# Nanobody mutations against the bleomycin resistance protein

The target is a bacterial bleomycin resistance protein.

Target sequence: MTQFLCAEPQLYVQDLDRALHFYTVQLGFSAAFVYGEPPFYTQVVRGGARLNLRHEDEPVIEPTRRERESLITATIALDDADALYAEYTAAGVPFAQALREEPWGARTFLVRDPDGNLLLFAGAGRS

Starting nanobody, numbered sequentially along the chain: DVQLQASGGGSVQAGGSLRLSCVASQNILTFYIMGWYRQVPGSQRERVALISKYGTGYAGSVEGRFTISRDNAKNSIYLQMNNLKPEDSAVYYCRAFGKRSYWGQGTQVTVSS

Predicted complex (target, then binder):
């Protein structure tokens, strides 16, 4: 039986070097590889979260619409959203949404990357 | 093939200082990110400090005590470790990330109470 291992969302960025800095230095991901000549594709990993970063010269989603409609690029599930929020606050990470409790009990916050990609970080609610 | 040589480890009393060095076999400006990781036996390597052309970042446990820097002329990065604590005892590795990850051999830091 074929086993599904994971899903790897693709994020589009206009500056691969800038994105690598943001995801590794600020968000604590580890860079796995760079592909292409010239380079256009990289992967960053933290725990079970794997994000692919692909260079594009132009935004693939109109930026004003992305902000107005809160178009989430990916949701990252966490065991402890409060601890990660404290880490990211200390690192000066730009939040699009501060940590809050959702009606179903989850703890969430939203991070905006330098290219406007919106990452929803979500911790499980209390049981 | 990229070679990284880390040095500067040793034994110190708590509250002391050490400076780690890592020399690369090529121009360090060709890497996206360089940095220091550390590992205690039985655990995964953990991030300590990273540097890129956009700036630096630190693990919370070392913020304010450790400083990463680079010297392009010497193809080197450094980690200045001040106010060392017993929990800082580990093997320290330098890493360079370009087309892939390259790792140094490691240098032991031991902090006694």
């Amino acid at each position: 039986m074929t086993q599904f291992l994971c899903a790897e969302p693709q994020l589009y960025v206009q500056d691969l070097d800038r994105a690598l800095h943001f995801y590794t230095v600020q968000l604590g991901f580890s860079a796995a590889f760079v592909y292409g000549e010239p380079p256009f594709y990289t992967q960053v990993v933290r725990g079970g979260a794997r994000l692919n970063l692909r260079h594009e010269d132009e935004p693939v989603i109109e930026p004003t619409r992305r902000e107005r409609e809160s178009l989430i690029t990916a949701t990252i599930a966490l065991d402890d959203a409060d601890a990660l929020y404290a880490e990211y606050t200390a690192a000066g990470v730009p939040f699009a949404q501060a940590l809050r409790e959702e009606p179903w009990g989850a703890r969430t916050f939203l991070v905006r990357d330098p290219d406007g990609n919106l990452l929803l970080f979500a911790g499980a609610g209390r049981s | 093939d990229v070679q990284l040589q880390a040095s500067g480890g040793g034994s110190v009393q708590a509250g002391g200082s050490l400076r780690l060095s890592c020399v690369a076999s090529q121009n360090i400006l060709t890497f996206y990110i360089m940095g220091w990781y550390r590992q205690v036996p039985g655990s995964q390597r953990e991030r300590v400090a990273l540097i890129s052309k956009y700036g630096t970042g630190y693990a919370g446990s070392v913020e304010g005590r450790f400083t990463i820097s680079r010297d392009n002329a010497k193809n080197s990065i450094y980690l200045q470790m001040n106010n060392l604590k017993p929990e800082d005892s580990a093997v320290y590795y330098c890493r360079a990330f370009g087309k892939r990850s390259y790792w140094g051999q490691g240098t032991q830091v031991t902090v006694s109470s």

All structures and effects on binding described here are computed predictions, not laboratory measurements.

## CDR3 and CDR1

Problem: The binder's F97, in CDR3, rests on target L20 and the A31–V34 loop. What does F97L do?

Solution: It is expected to help, and this mutant becomes the incumbent. Leucine keeps all those contacts except V34. Binder S101 gains a backbone-to-backbone hydrogen bond with target A32, and framework R47 bonds to the backbone of target V25. A smaller hydrophobic side chain may let CDR3 settle closer.

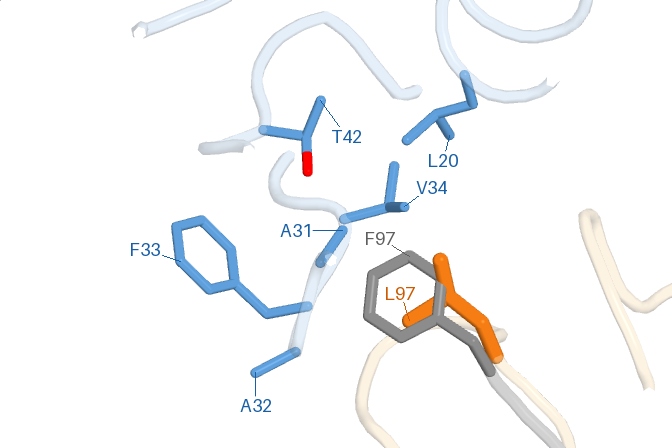
F97L near target L20 and A31–V34, with the old side chain gray, the new one orange and target residues blue. Throughout, dashed lines are the polar contacts of just the one model drawn; the discussion ignores those that don't recur across predictions.

Problem: In CDR1, Y32 lies against target D17, L20 and V34, while L97 covers L20 and A31–F33. How do Y32N and L97V fare together?

Solution: The predicted loss is large. N32 hydrogen-bonds to D17 and still meets V34, but V97 reaches only A32 and F33, and binder K99 loses its backbone bond to V34. Neither shortened side chain covers L20, a plausible cost that cannot be assigned to one mutation.

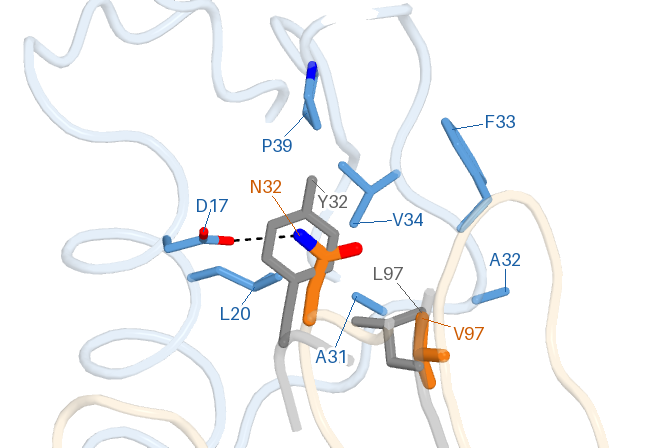
Y32N and L97V near target D17, L20 and A31–V34.

Problem: CDR3's K99 bonds backbone-to-backbone with target V34 and forms a salt bridge with E37. What follows from K99L?

Solution: Affinity is expected to fall sharply. The backbone bond survives, but leucine cannot pair with E37, suggesting that the positive charge matters.

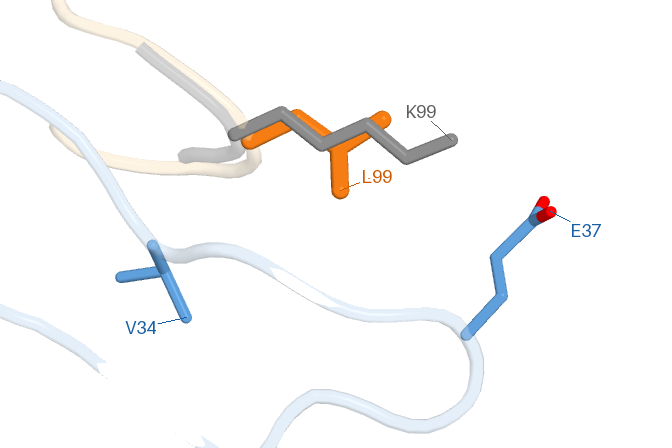
K99L beside target V34 and E37.

Problem: What if Y32L alone replaces the binder ring that meets target D17, L20 and V34?

Solution: This is predicted to be very damaging. No reliable binding pose emerges, so hydrophobicity alone seems insufficient here.

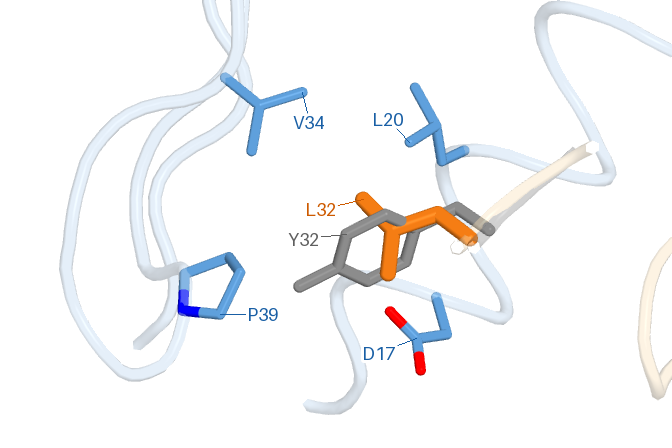
Y32L near target D17, L20 and V34.

## The target helix and the neighbouring loop

Problem: CDR1's I33 grazes L20, H21 and T24 on the target helix, and CDR2's S52 hydrogen-bonds to H21. What comes of I33V with S52D?

Solution: The pair brings a predicted gain and becomes the incumbent. V33 brushes T24 and V25, while D52 keeps the H21 bond and adds contact with V25. Binder R47 trades its V25 bond for a salt bridge with target E87, though it now sits near the positive R46. Binder Y54 loses a bond to D15, and L97 slips off L20. Aspartate may suit the histidine, but neither mutation can be credited separately.

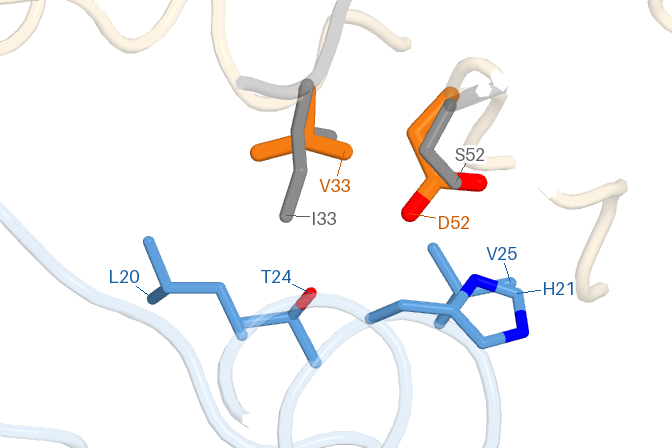
I33V and S52D beside target L20, H21, T24 and V25.

Problem: S101, in CDR3, nestles against target A32, their backbones hydrogen-bonded. What is the effect of S101W?

Solution: It is expected to hurt badly. The complex cannot be modelled with confidence, perhaps because tryptophan is too bulky where the backbones meet.

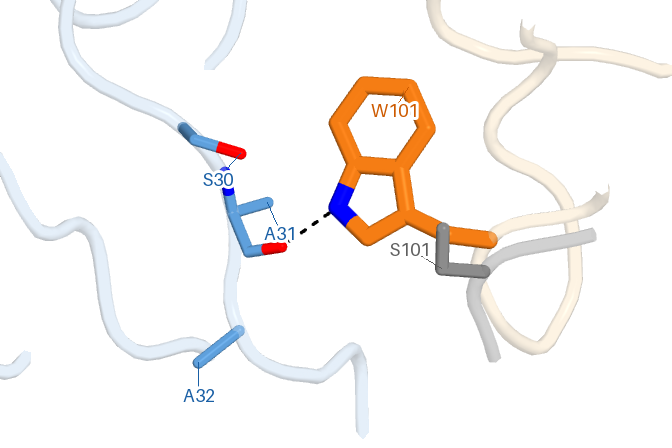
S101W beside target S30, A31 and A32.

Problem: CDR2's G55 lightly contacts target H21 and V25, and CDR3's G98 skims F33 and V34. How does G55S with G98Y compare?

Solution: A heavy loss is predicted, with no dependable pose. Either glycine might allow a close approach or a backbone turn that other residues resist.

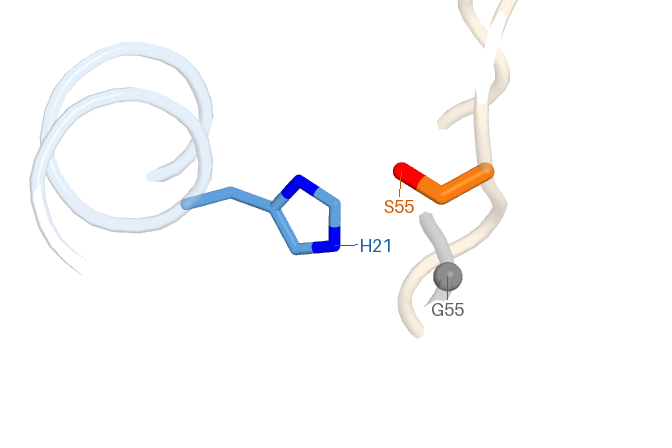
G55S near target H21.

Problem: The binder's D52 hydrogen-bonds to target H21 and touches V25. What happens with D52Q?

Solution: It is expected to reduce affinity greatly, and the binder's placement becomes uncertain. Glutamine is both longer and uncharged, and either difference could disturb the fit at H21.

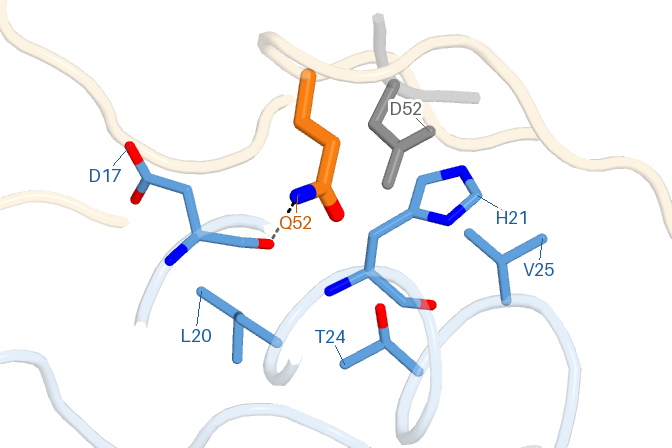
D52Q beside target H21, T24 and V25.

Problem: The binder's L97 now lies along target A31–V34. What does L97Y bring?

Solution: The result is a large predicted loss, without a trustworthy pose. Leucine already outperformed phenylalanine, so a ring with an added hydroxyl may be too big and polar for this patch.

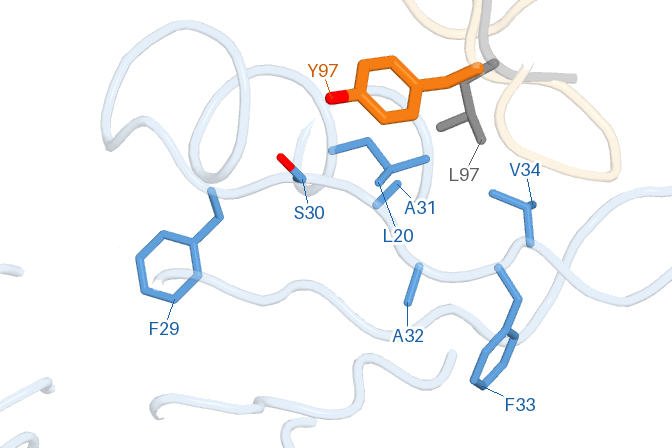
L97Y near target L20 and A31–V34.

Problem: CDR2's Y54 leans on target D17, R18 and H21, and G98 sits lightly by F33 and V34. What about Y54N with G98V?

Solution: The combination is predicted to be highly damaging and yields no convincing complex. Removing the ring from the helix or crowding the loop with valine could each be responsible.

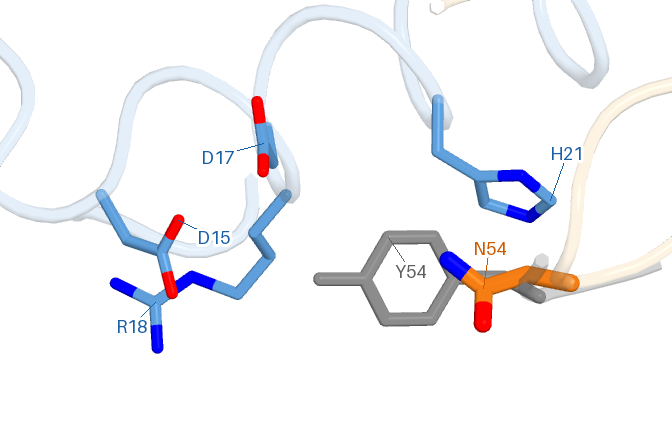
Y54N near target D17, R18 and H21.

Problem: How does D52N affect the binder position that bonds to target H21 and meets V25?

Solution: It is expected to hurt severely, leaving the pose unresolved. Asparagine is nearly aspartate's size, so length cannot explain both amide results. The incumbent probably relies on the carboxylate's charge or its ability to accept hydrogen bonds.

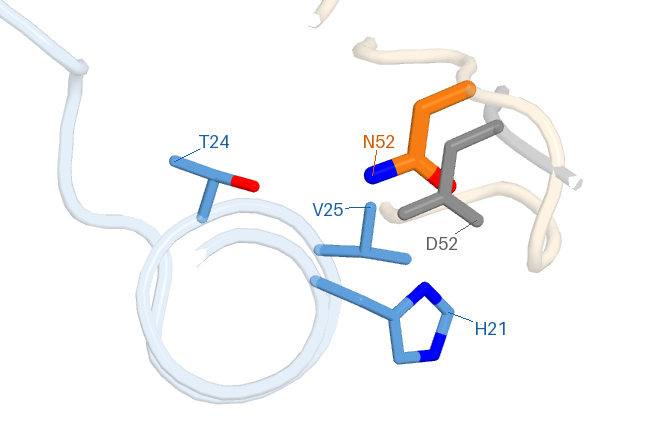
D52N beside target H21, T24 and V25.

Problem: What does S101F do where the binder's serine sits against target A32 and shares a backbone bond?

Solution: Predicted affinity drops steeply, and no firm pose is found. As with tryptophan, there seems to be little room for a ring.

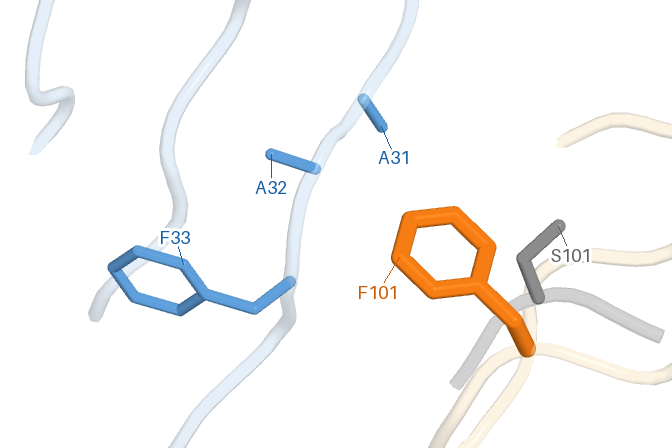
S101F beside target A31, A32 and F33.

Problem: R95, at the base of CDR3, hydrogen-bonds to the backbone of target A31. How does R95K fare?

Solution: It is predicted to be advantageous, and the mutant takes over as incumbent. Lysine keeps the bond, binder L97 regains target L20, and binder S101 adds hydrogen bonds to the backbone of A31 and A32. The slimmer charged tip may give its neighbours room to settle.

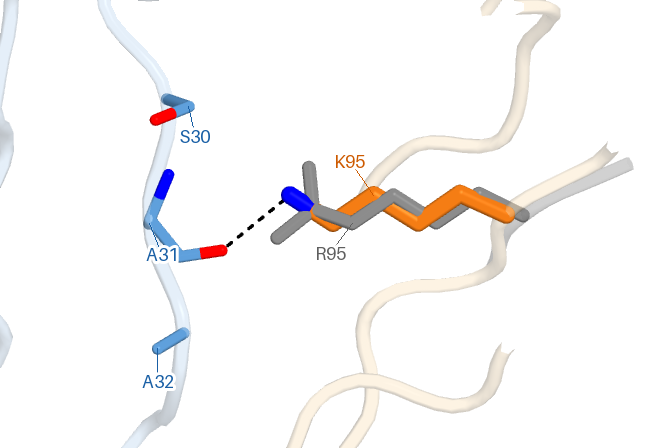
R95K beside target S30, A31 and A32.

## The hydrophobic patches and target D17

Problem: CDR2's L50 presses against target T24 and V25. What results from L50I?

Solution: A large loss is predicted, although isoleucine touches the same residues. Binder D52 loses V25, and binder R47 leaves E87 and R46 to bond with S30 and the backbone of T24 and F29. Branching nearer the backbone may shift the fit, but these contacts do not clearly explain so large an effect.

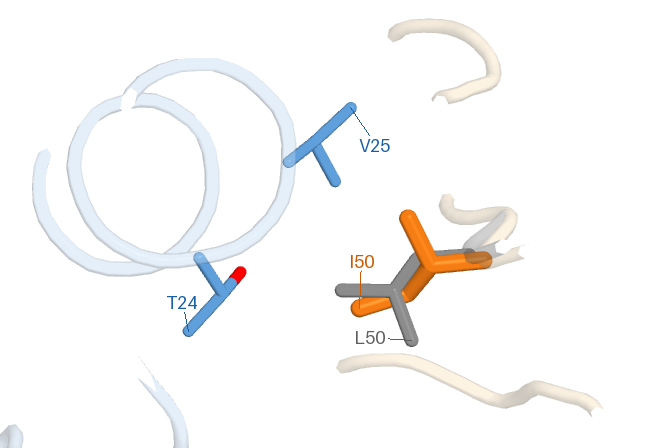
L50I beside target T24 and V25.

Problem: The binder's L97 spans target L20 and A31–V34. What is the outcome of L97D?

Solution: This is expected to weaken binding drastically, and no credible pose remains. Burying a charge against nonpolar side chains probably costs too much.

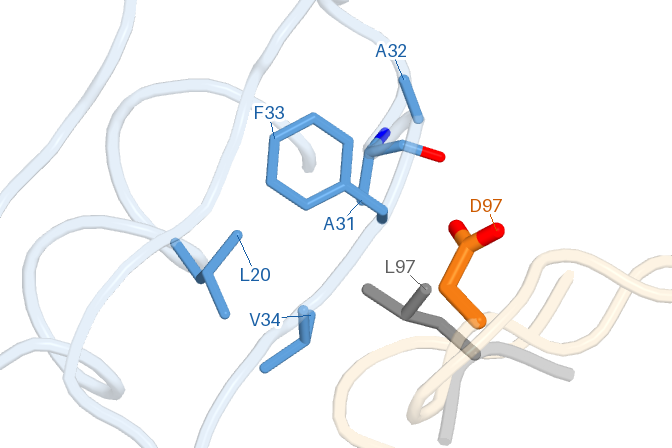
L97D near target L20 and A31–V34.

Problem: Binder Y32 contacts target D17, L20 and V34, while CDR2's K53 forms a salt bridge with D17. What do Y32F and K53D do together?

Solution: They are predicted to do serious damage, with the pose left in doubt. D53 would likely repel D17, though the missing tyrosine hydroxyl may also matter.

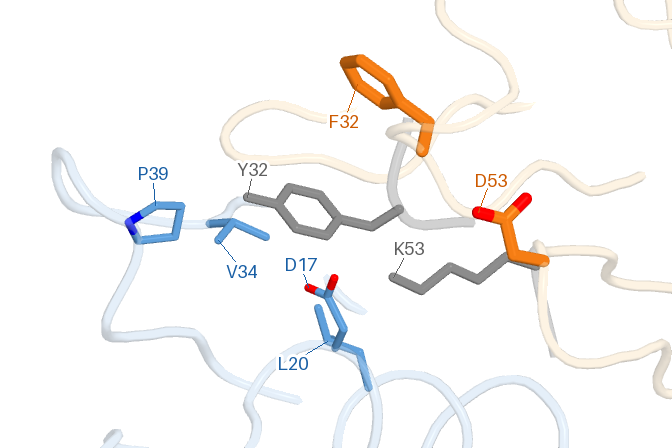
Y32F and K53D, laid onto the incumbent's pose, near target D17, L20 and V34.

Problem: What happens when Y32G removes the binder side chain lying on target D17, L20 and V34?

Solution: The predicted loss is severe. Glycine makes no lasting contact, and binder L97 also loses L20, suggesting that tyrosine supports its neighbour's packing as well.

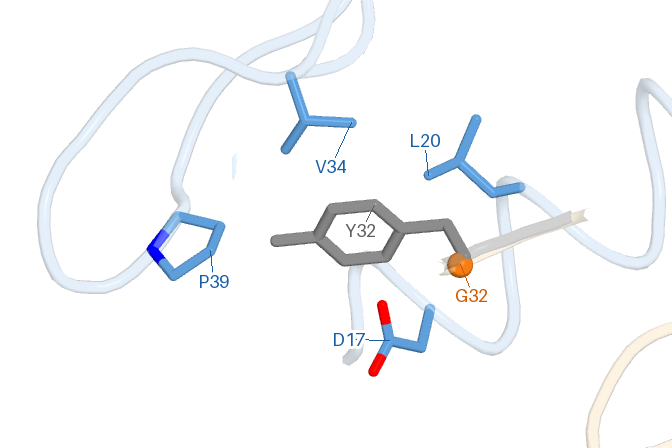
Y32G near target D17, L20 and V34.

Problem: The binder's K53 pairs with target D17. How does K53F alone compare?

Solution: It is expected to reduce affinity markedly, and the model finds no reliable arrangement. Phenylalanine cannot form the salt bridge, so this site appears to need a positive charge.

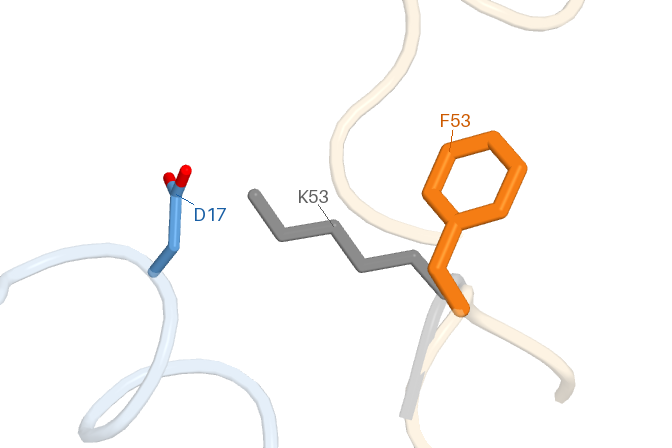
K53F beside target D17.

## What the target wants from a binder

The best design carries I33V, S52D, R95K and F97L. Its interface is modelled with confidence, and its predicted binding is far better than the starting nanobody's.

Final sequence: DVQLQASGGGSVQAGGSLRLSCVASQNILTFYVMGWYRQVPGSQRERVALIDKYGTGYAGSVEGRFTISRDNAKNSIYLQMNNLKPEDSAVYYCKALGKRSYWGQGTQVTVSS

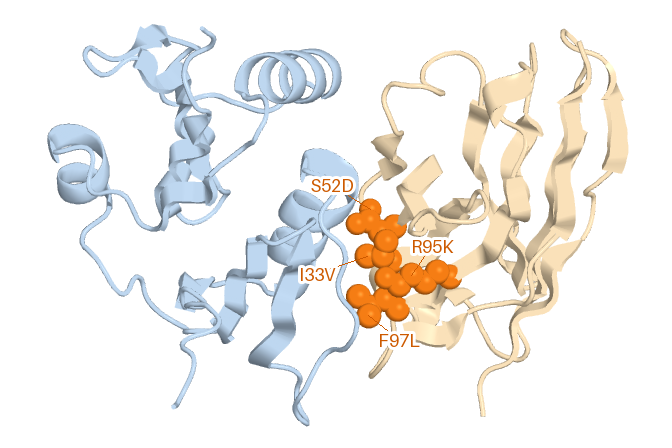
The whole final complex, with the target pale blue, the binder pale orange and the changed side chains as orange spheres.

The predictions favor tyrosine at binder position 32 and leucine at 97, jointly covering target L20 and V34. Along the helix they favor leucine at 50 against T24 and V25, and aspartate at 52 facing H21. Binder Y54 also lies there, though neither it nor V33 is tested alone.

Lysines are favored at binder positions 53 and 99, opposite target D17 and E37, and at 95, bonding to the backbone of A31. The small S101 lies close along A31 and A32, while framework R47 pairs with E87.

The predictions argue against removing either lysine salt bridge, shrinking Y32, or placing amides at 52, isoleucine at 50, large rings at 101, or tyrosine or aspartate at 97. Keeping glycine at 55 and 98 looks prudent, although both are changed only alongside other mutations.